Q: A tyrosine on a strand, beside a helix rich in charged residues, marks this site on 50S ribosomal protein L7ae from Bacillota.

The target sequence is: MSKIGAYVGLAQRSGSVLYGEDIICEKKNLAKVVLVSSTATDKYKERILKKMSCPVYIVDGLGEALHREGVNAIAITNDNLAKAVVGVLR

The starting nanobody is: QVQLQESGGGLVQTGGSLRLSCKASGRTSGILIMAWSRQAPGKQREFVASILSIGGRTYYSGSVKGRFTVSRDNAKETVYLQMNDLKPEDSAVYYCAANPYYPGPKYIGEDAYWGRGTQVTVSS

Here is the predicted structure of the unmutated complex.
């Protein structure tokens, strides 16, 4: 089980996750933390980093934590779940 | 762990220039942002400038914007602070910091690695 999997799973089940760059940027005022896949391209990472005013983490195993492939970034929109995920990443 | 070593501080007259360097060593591949802060006697440490390791985006405090330039040499794992048009108010110990995450614009973050600092003194 990934380090962030339990809390990411809880965020998914509670509807507290935004998936992908376009939605995250559109609704960035709701984002409490953004997680970007370490396997994403540098151009993708740079675009996210330039646009966000909340904390951004580059993480391994994002697809494993989400139980899905092809997602390069998520935002967690619940403050307590965001803090929990950050606590595991630290 | 990441170790940071600043250099380039010294005494300079008002209006002069200095270039600070910060060499990072150790496990540097995880660093996402490098930053400069400064602390004058009796004052709190304040943000000066930062640069992303990806894409090279820079951020500056209002007090130094237009006079200071932060840059990065990825091959040497070194970040620089070019300080022009120096004023007595710029006198401080300048600290280099590195963070494995991006804490937002003009922030350093609580888990940053810190150097030992280098003294900059600007005389009248």
């Amino acid at each position: 089980m990934s380090k962030i999997g339990a809390y990411v799973g809880l965020a998914q089940r509670s509807g507290s996750v935004l998936y992908g760059e376009d939605i995250i940027c559109e609704k960035k005022n709701l984002a409490k933390v953004v997680l970007v896949s370490s396997t994403a391209t540098d151009k993708y990472k740079e675009r996210i980093l330039k646009k966000m005013s909340c904390p951004v983490y580059i993480v391994d195993g994002l697809g494993e934590a989400l139980h899905r492939e092809g997602v390069n970034a998520i935002a967690i929109t619940n403050d307590n779940l965001a803090k929990a995920v950050v606590g595991v990443l630290r | 762990q990441v170790q940071l070593q600043e250099s380039g501080g010294g005494l300079v007259q008002t209006g002069g220039s200095l270039r600070l360097s910060c060499k990072a060593s150790g496990r540097t591949s995880g660093i996402l942002i490098m930053a400069w802060s400064r602390q004058a006697p009796g004052k709190q440490r304040e943000f000066v400038a930062s640069i992303l390791s990806i894409g090279g985006r820079t951020y500056y405090s209002g007090s130094v914007k237009g006079r200071f330039t932060v840059s990065r040499d990825n091959a040497k794992e070194t970040v620089y602070l070019q300080m022009n048009d120096l004023k007595p108010e710029d006198s401080a110990v300048y600290y280099c910091a590195a963070n494995p995450y991006y804490p937002g614009p003009k922030y350093i973050g609580e888990d940053a690695y810190w150097g030992r600092g280098t003294q900059v003194t600007v005389s009248s």

How should I read the comparisons?

A: Every structure and binding outcome here comes from computation rather than experiment. Each design is built on the current lead and replaces it only if predicted to be better. Numbering is sequential along each chain, not an antibody scheme.

Q: In the binder's CDR2, L52 rests against target L49, and R57 against target K50. Is complex formation favoured or disfavoured by L52D with R57K?

A: Disfavoured, the prediction says, so the starting design stays. The variant cannot be placed reliably. A carboxylate beside a leucine may be costly, but the two substitutions aren't separated.

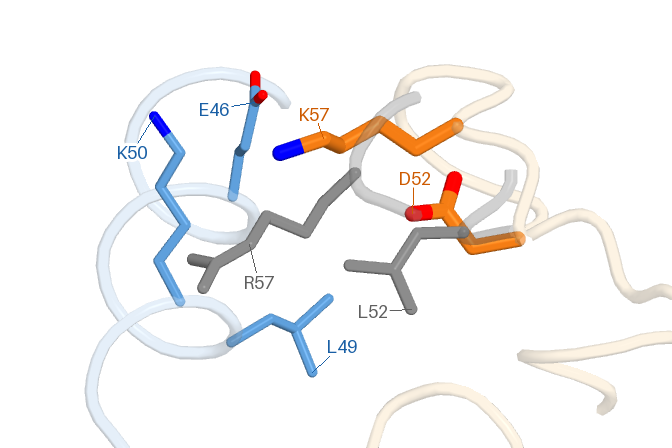
Binder L52D and R57K near target E46, L49 and K50, with old side chains gray, new ones orange and target residues blue. Each close-up shows one of several predicted models, with close polar atoms joined by dashes; the text follows the consensus of the predictions, so the two can differ.

Q: Binder G55 grazes target E46, and P103 in CDR3 has no steady partner. Before I order G55R with P103K, do they hurt binding?

A: No, they're predicted to help, and this becomes the current lead. R55 forms a salt bridge with target E46, and K103 lies against target P55. These gains probably outweigh some contacts lost by binder R57 and Y102.

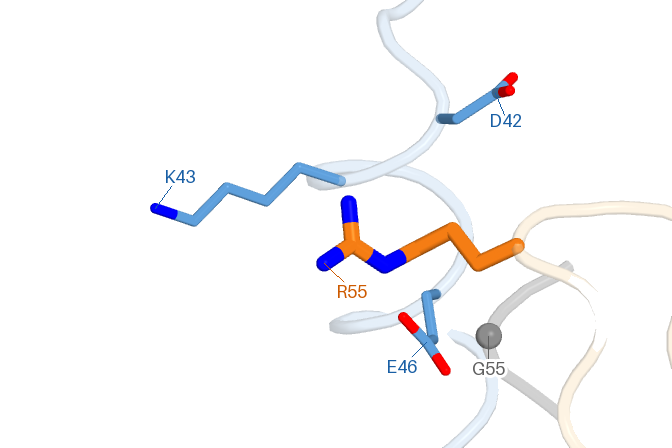
Binder G55R beside target D42, K43 and E46.

Q: Binder Y101 covers target P55 and Y57, while Y102 touches target L49 and hydrogen-bonds to V56, backbone to backbone. Would Y101V with Y102V tighten or loosen the grip?

A: Loosen it greatly, as modelled, leaving no dependable bound arrangement. Two short valines probably cannot fill in for two broad rings.

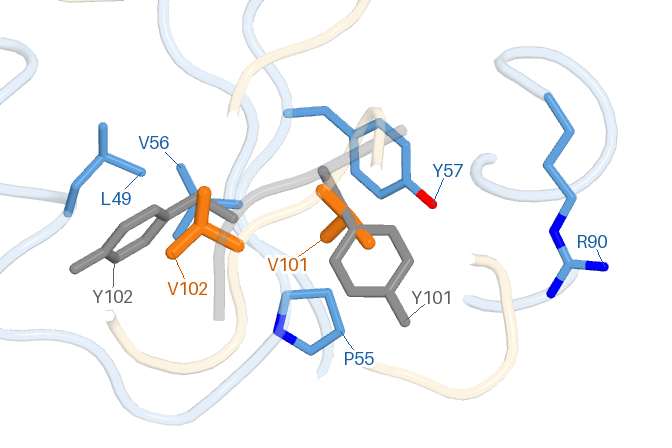
Binder Y101V and Y102V with target L49, P55, V56, Y57 and R90.

Q: Binder L32 in CDR1 meets target L49 and I58, and Y101 meets P55 and Y57. Does L32F with Y101V bind better or worse than the current lead?

A: Far worse, by prediction, and its placement is uncertain. Losing the ring at 101 is again a suspect, though the bulkier F32 could also crowd the interface.

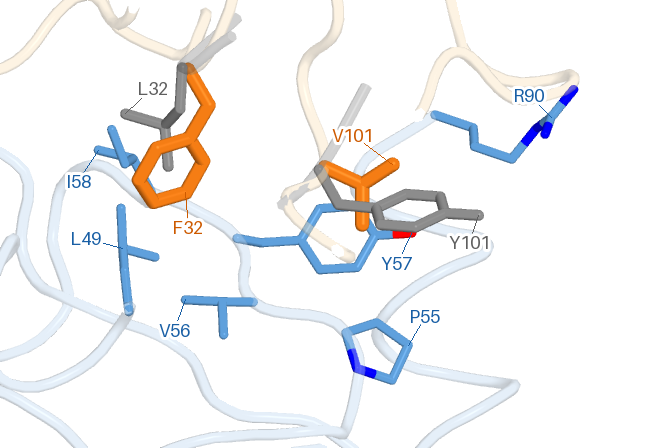
Binder L32F and Y101V with target L49, P55, V56, Y57, I58 and R90.

Q: Is complex formation favoured or disfavoured by Y101P alone, replacing the ring over target P55 and Y57?

A: Strongly disfavoured in the prediction, with no trustworthy structure. This isolates position 101. Proline removes the aromatic surface and constrains the backbone, and either could matter.

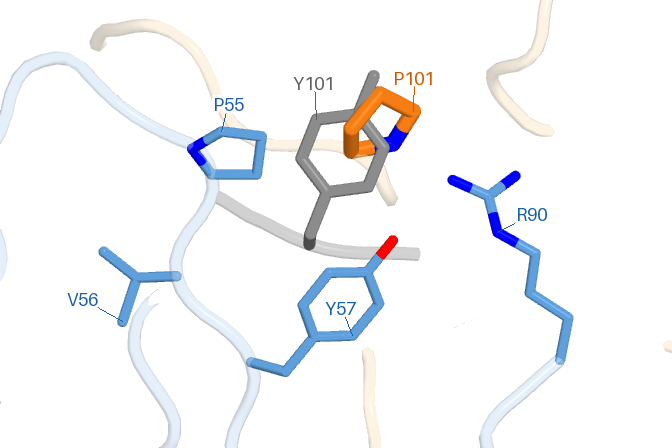
Binder Y101P, laid onto the earlier design's pose, with target P55, V56, Y57 and R90.

Q: Binder P100 brushes target Y57 and R90, and G109 has no lasting contact. Before P100L with G109P goes on the order sheet, does binding suffer?

A: No, predicted binding improves, making this the current lead. L100 adds only a faint touch on target L89, and P109 makes no steady contact. Binder I54 gains target I58, while L32 loses L49. The contacts explain little, though relocating a proline may shape CDR3 favourably.

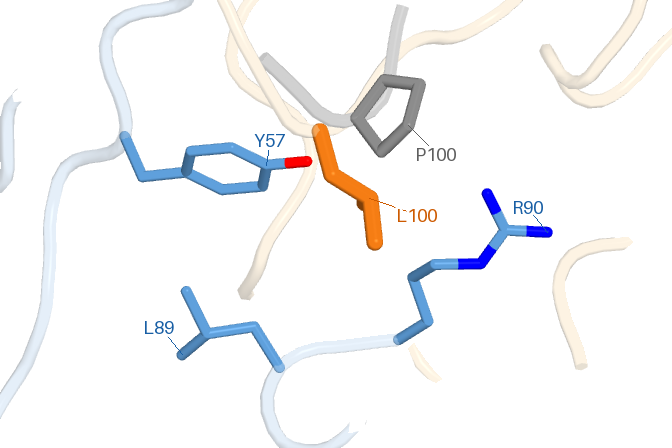
Binder P100L near target Y57, L89 and R90.

Q: Binder L100 skims target Y57, L89 and R90, and K103 leans on target P55. Would L100P with K103R tighten or loosen the grip?

A: Loosen it, as computed, so L100 and K103 stay. P100 loses the touch on L89, and R103 trades P55 for a hydrogen bond to the backbone of target S53. That bond apparently doesn't repay the combined changes.

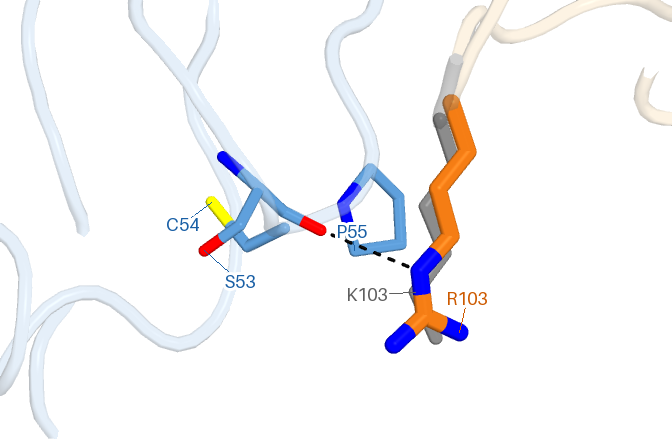
Binder K103R near target S53, C54 and P55.

Q: I'm considering Y101F, at the ring lying on target P55 and Y57. Does it bind better or worse than the current lead?

A: Better, by prediction, and it carries forward. F101 keeps both contacts. The hydroxyl seems unnecessary, and a plain ring may suit these largely nonpolar surfaces because it sheds water more easily.

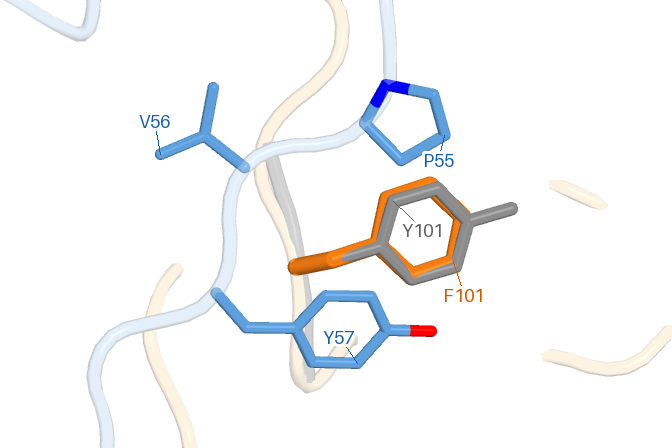
Binder Y101F with target P55, V56 and Y57.

Q: Binder R55 lies along target D42 and K43 and pairs with E46, while Y102 contacts target L49 and V56. Is complex formation favoured or disfavoured by R55Y with Y102N?

A: Heavily disfavoured, as modelled, and no clear binding mode emerges. Removing the positive charge, the ring against L49, or both could be responsible.

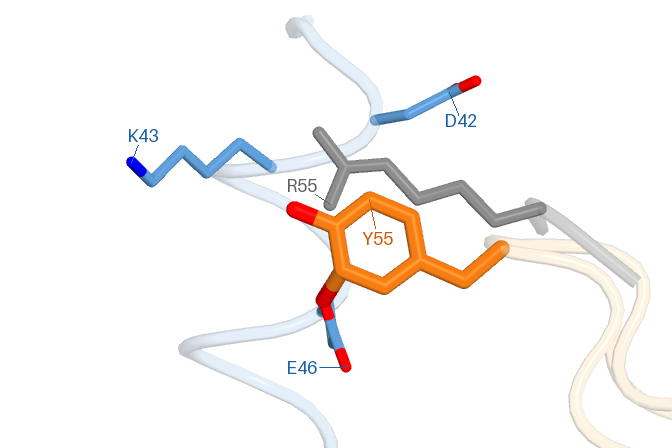
Binder R55Y beside target D42, K43 and E46.

Q: R55G with F101Y restores two starting residues, replacing the arginine paired with target E46 and the ring on target P55 and Y57. Before I order it, does it hurt binding?

A: Yes, predicted binding suffers badly. Y101 keeps the ring contacts, but G55 hardly reaches E46, and binder R57 loses the salt bridge it makes with E46 in the current lead. Lost charge pairing probably matters, though the hydroxyl may contribute.

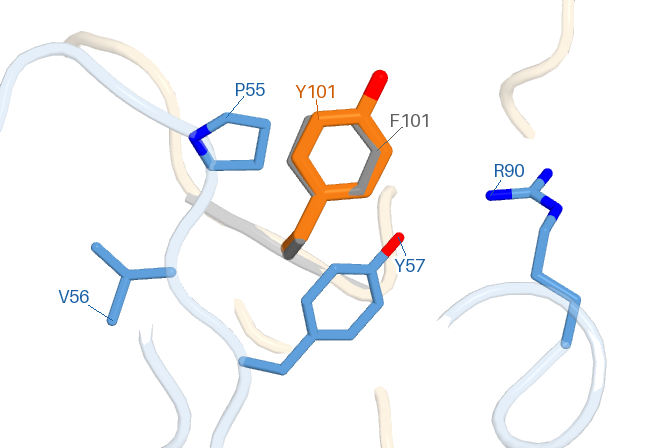
Binder F101Y with target P55, V56, Y57 and R90.

Q: With binder R55 bridging to target E46 and K103 against target P55, would R55N with K103T tighten or loosen the grip?

A: It's expected to loosen sharply. N55 hydrogen-bonds to E46 and T103 still touches P55, while binder I54 loses target D42 and I58. A short neutral amide seems a poor replacement for arginine, although T103 may share the blame.

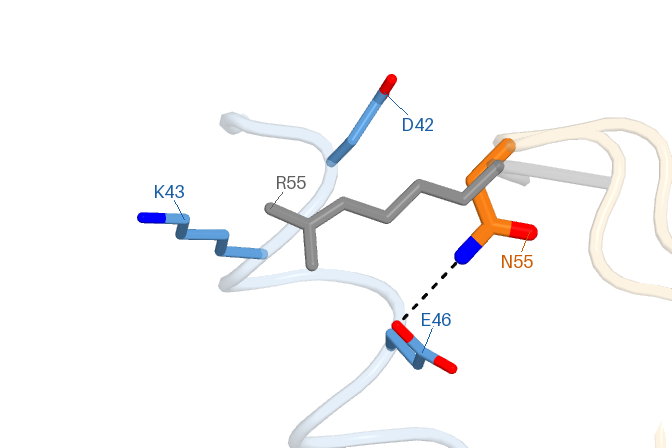
Binder R55N beside target D42, K43 and E46.

Q: Binder R57 pairs with target E46 but sits near the like charge of K50, and F101 covers target P55 and Y57. Is R57Y with F101I better or worse than the current lead?

A: Much worse, by computation, with no reliable placement. Any relief from repulsion is presumably outweighed by losing the salt bridge, the flat ring at 101, or both.

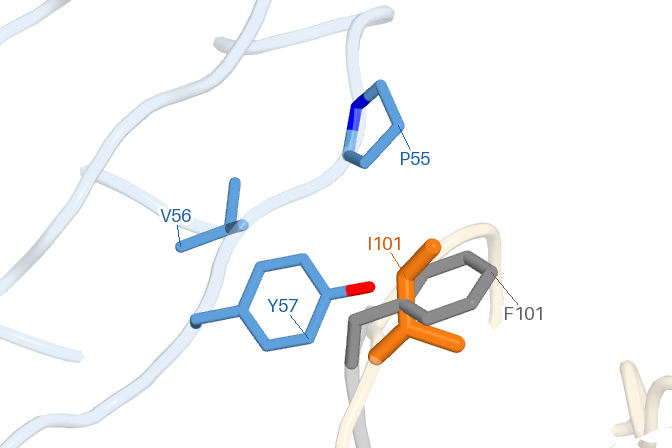
Binder F101I with target P55, V56 and Y57.

Q: Neither binder I33 nor G56 touches the target steadily. Is complex formation favoured or disfavoured by I33V with G56D?

A: Favoured in the prediction, so this is now the current lead. Neither new residue makes a steady contact, and binder L52 eases away from target L49. The contacts don't explain the gain.

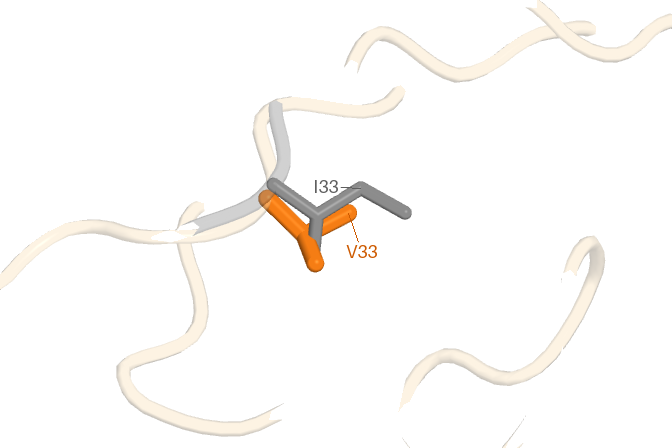
Binder I33V, with no target residue close enough to draw.

Q: Binder L52 now only grazes target L49, while R55 still meets D42, K43 and E46. Before I order L52P with R55N, do they hurt binding?

A: Yes, severely, as predicted, and the complex is too uncertain to read. The charge facing E46 is gone again, and proline may distort the base of CDR2.

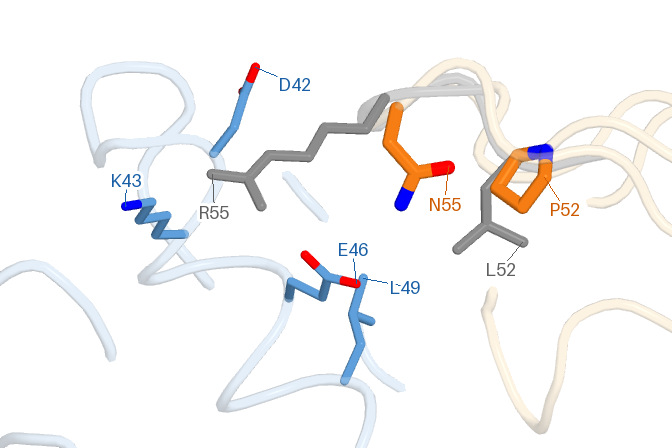
Binder L52P and R55N with target D42, K43, E46 and L49.

Q: Binder F101 and K103 both touch target P55, and F101 also touches Y57. Would F101V with K103W tighten or loosen the grip?

A: Loosen it, as modelled. V101 still reaches both partners, while W103 lies against target C54 and P55 and hydrogen-bonds to the S53 backbone. Valine can evidently fit, but probably covers less surface than a ring, which tryptophan may only partly offset.

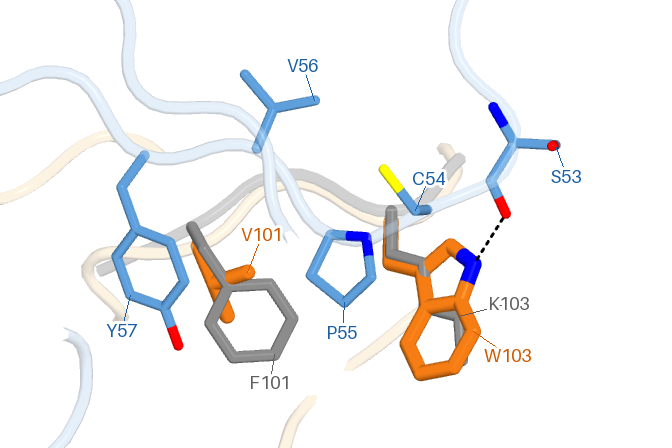
Binder F101V and K103W with target S53, C54, P55, V56 and Y57.

Q: Binder I54 nestles among target D42, K45, E46 and I58, beside the R55 salt bridge to E46. Does I54W with R55N bind better or worse than the current lead?

A: Far worse, by prediction, without a dependable structure. Tryptophan may be too large for that hollow, but R55N could account for the drop too.

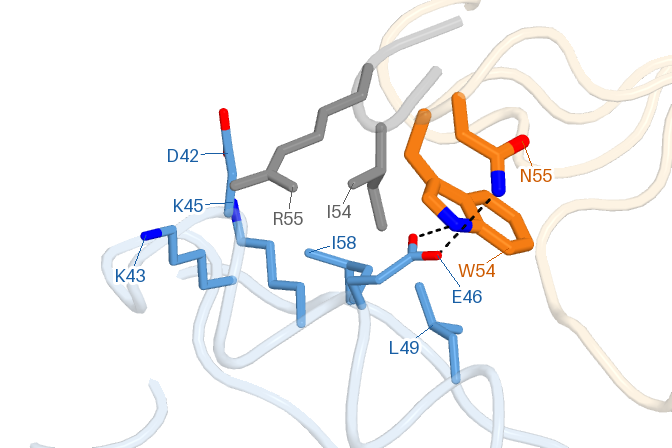
Binder I54W and R55N with target D42, K43, K45, E46, L49 and I58.

Q: Which design comes out best overall?

A: The one carrying I33V, G55R, G56D, P100L, Y101F, P103K and G109P. It is predicted to bind far better than the start, with a confidently modelled interface.

Its sequence is: QVQLQESGGGLVQTGGSLRLSCKASGRTSGILVMAWSRQAPGKQREFVASILSIRDRTYYSGSVKGRFTVSRDNAKETVYLQMNDLKPEDSAVYYCAANLFYKGPKYIPEDAYWGRGTQVTVSS

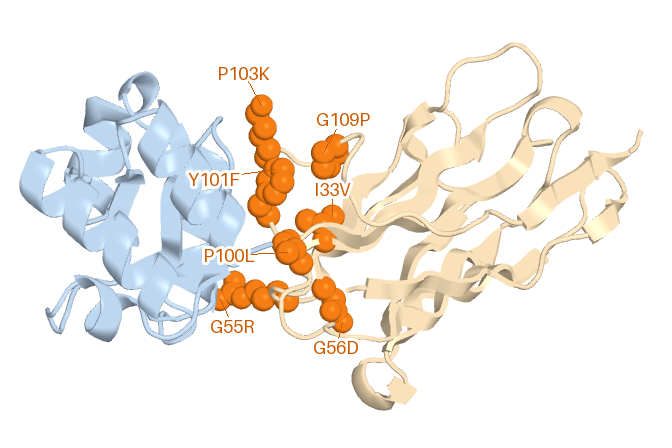
The whole final complex, with the target pale blue, the binder pale orange and side chains that differ from the start as orange spheres.

Q: So what does this target want from a binder?

A: Along the target's helix, the predictions favour arginines at binder 55 and 57, both pairing with E46, and an aliphatic I54 that joins binder L32 against target I58. Along the strand, they favour an aromatic ring at binder 101 over target P55 and Y57, preferably phenylalanine. Binder Y102 rests on target L49 and bonds to the V56 backbone, K103 lies against target P55, and D111 adds a backbone hydrogen bond with target R90.

The predictions argue against proline at 101, and against designs with branched aliphatic residues there, a neutral residue at 55, no ring at 102, or aspartate or proline at 52. Apart from proline at 101, those warnings come from paired substitutions, so each is less certain on its own.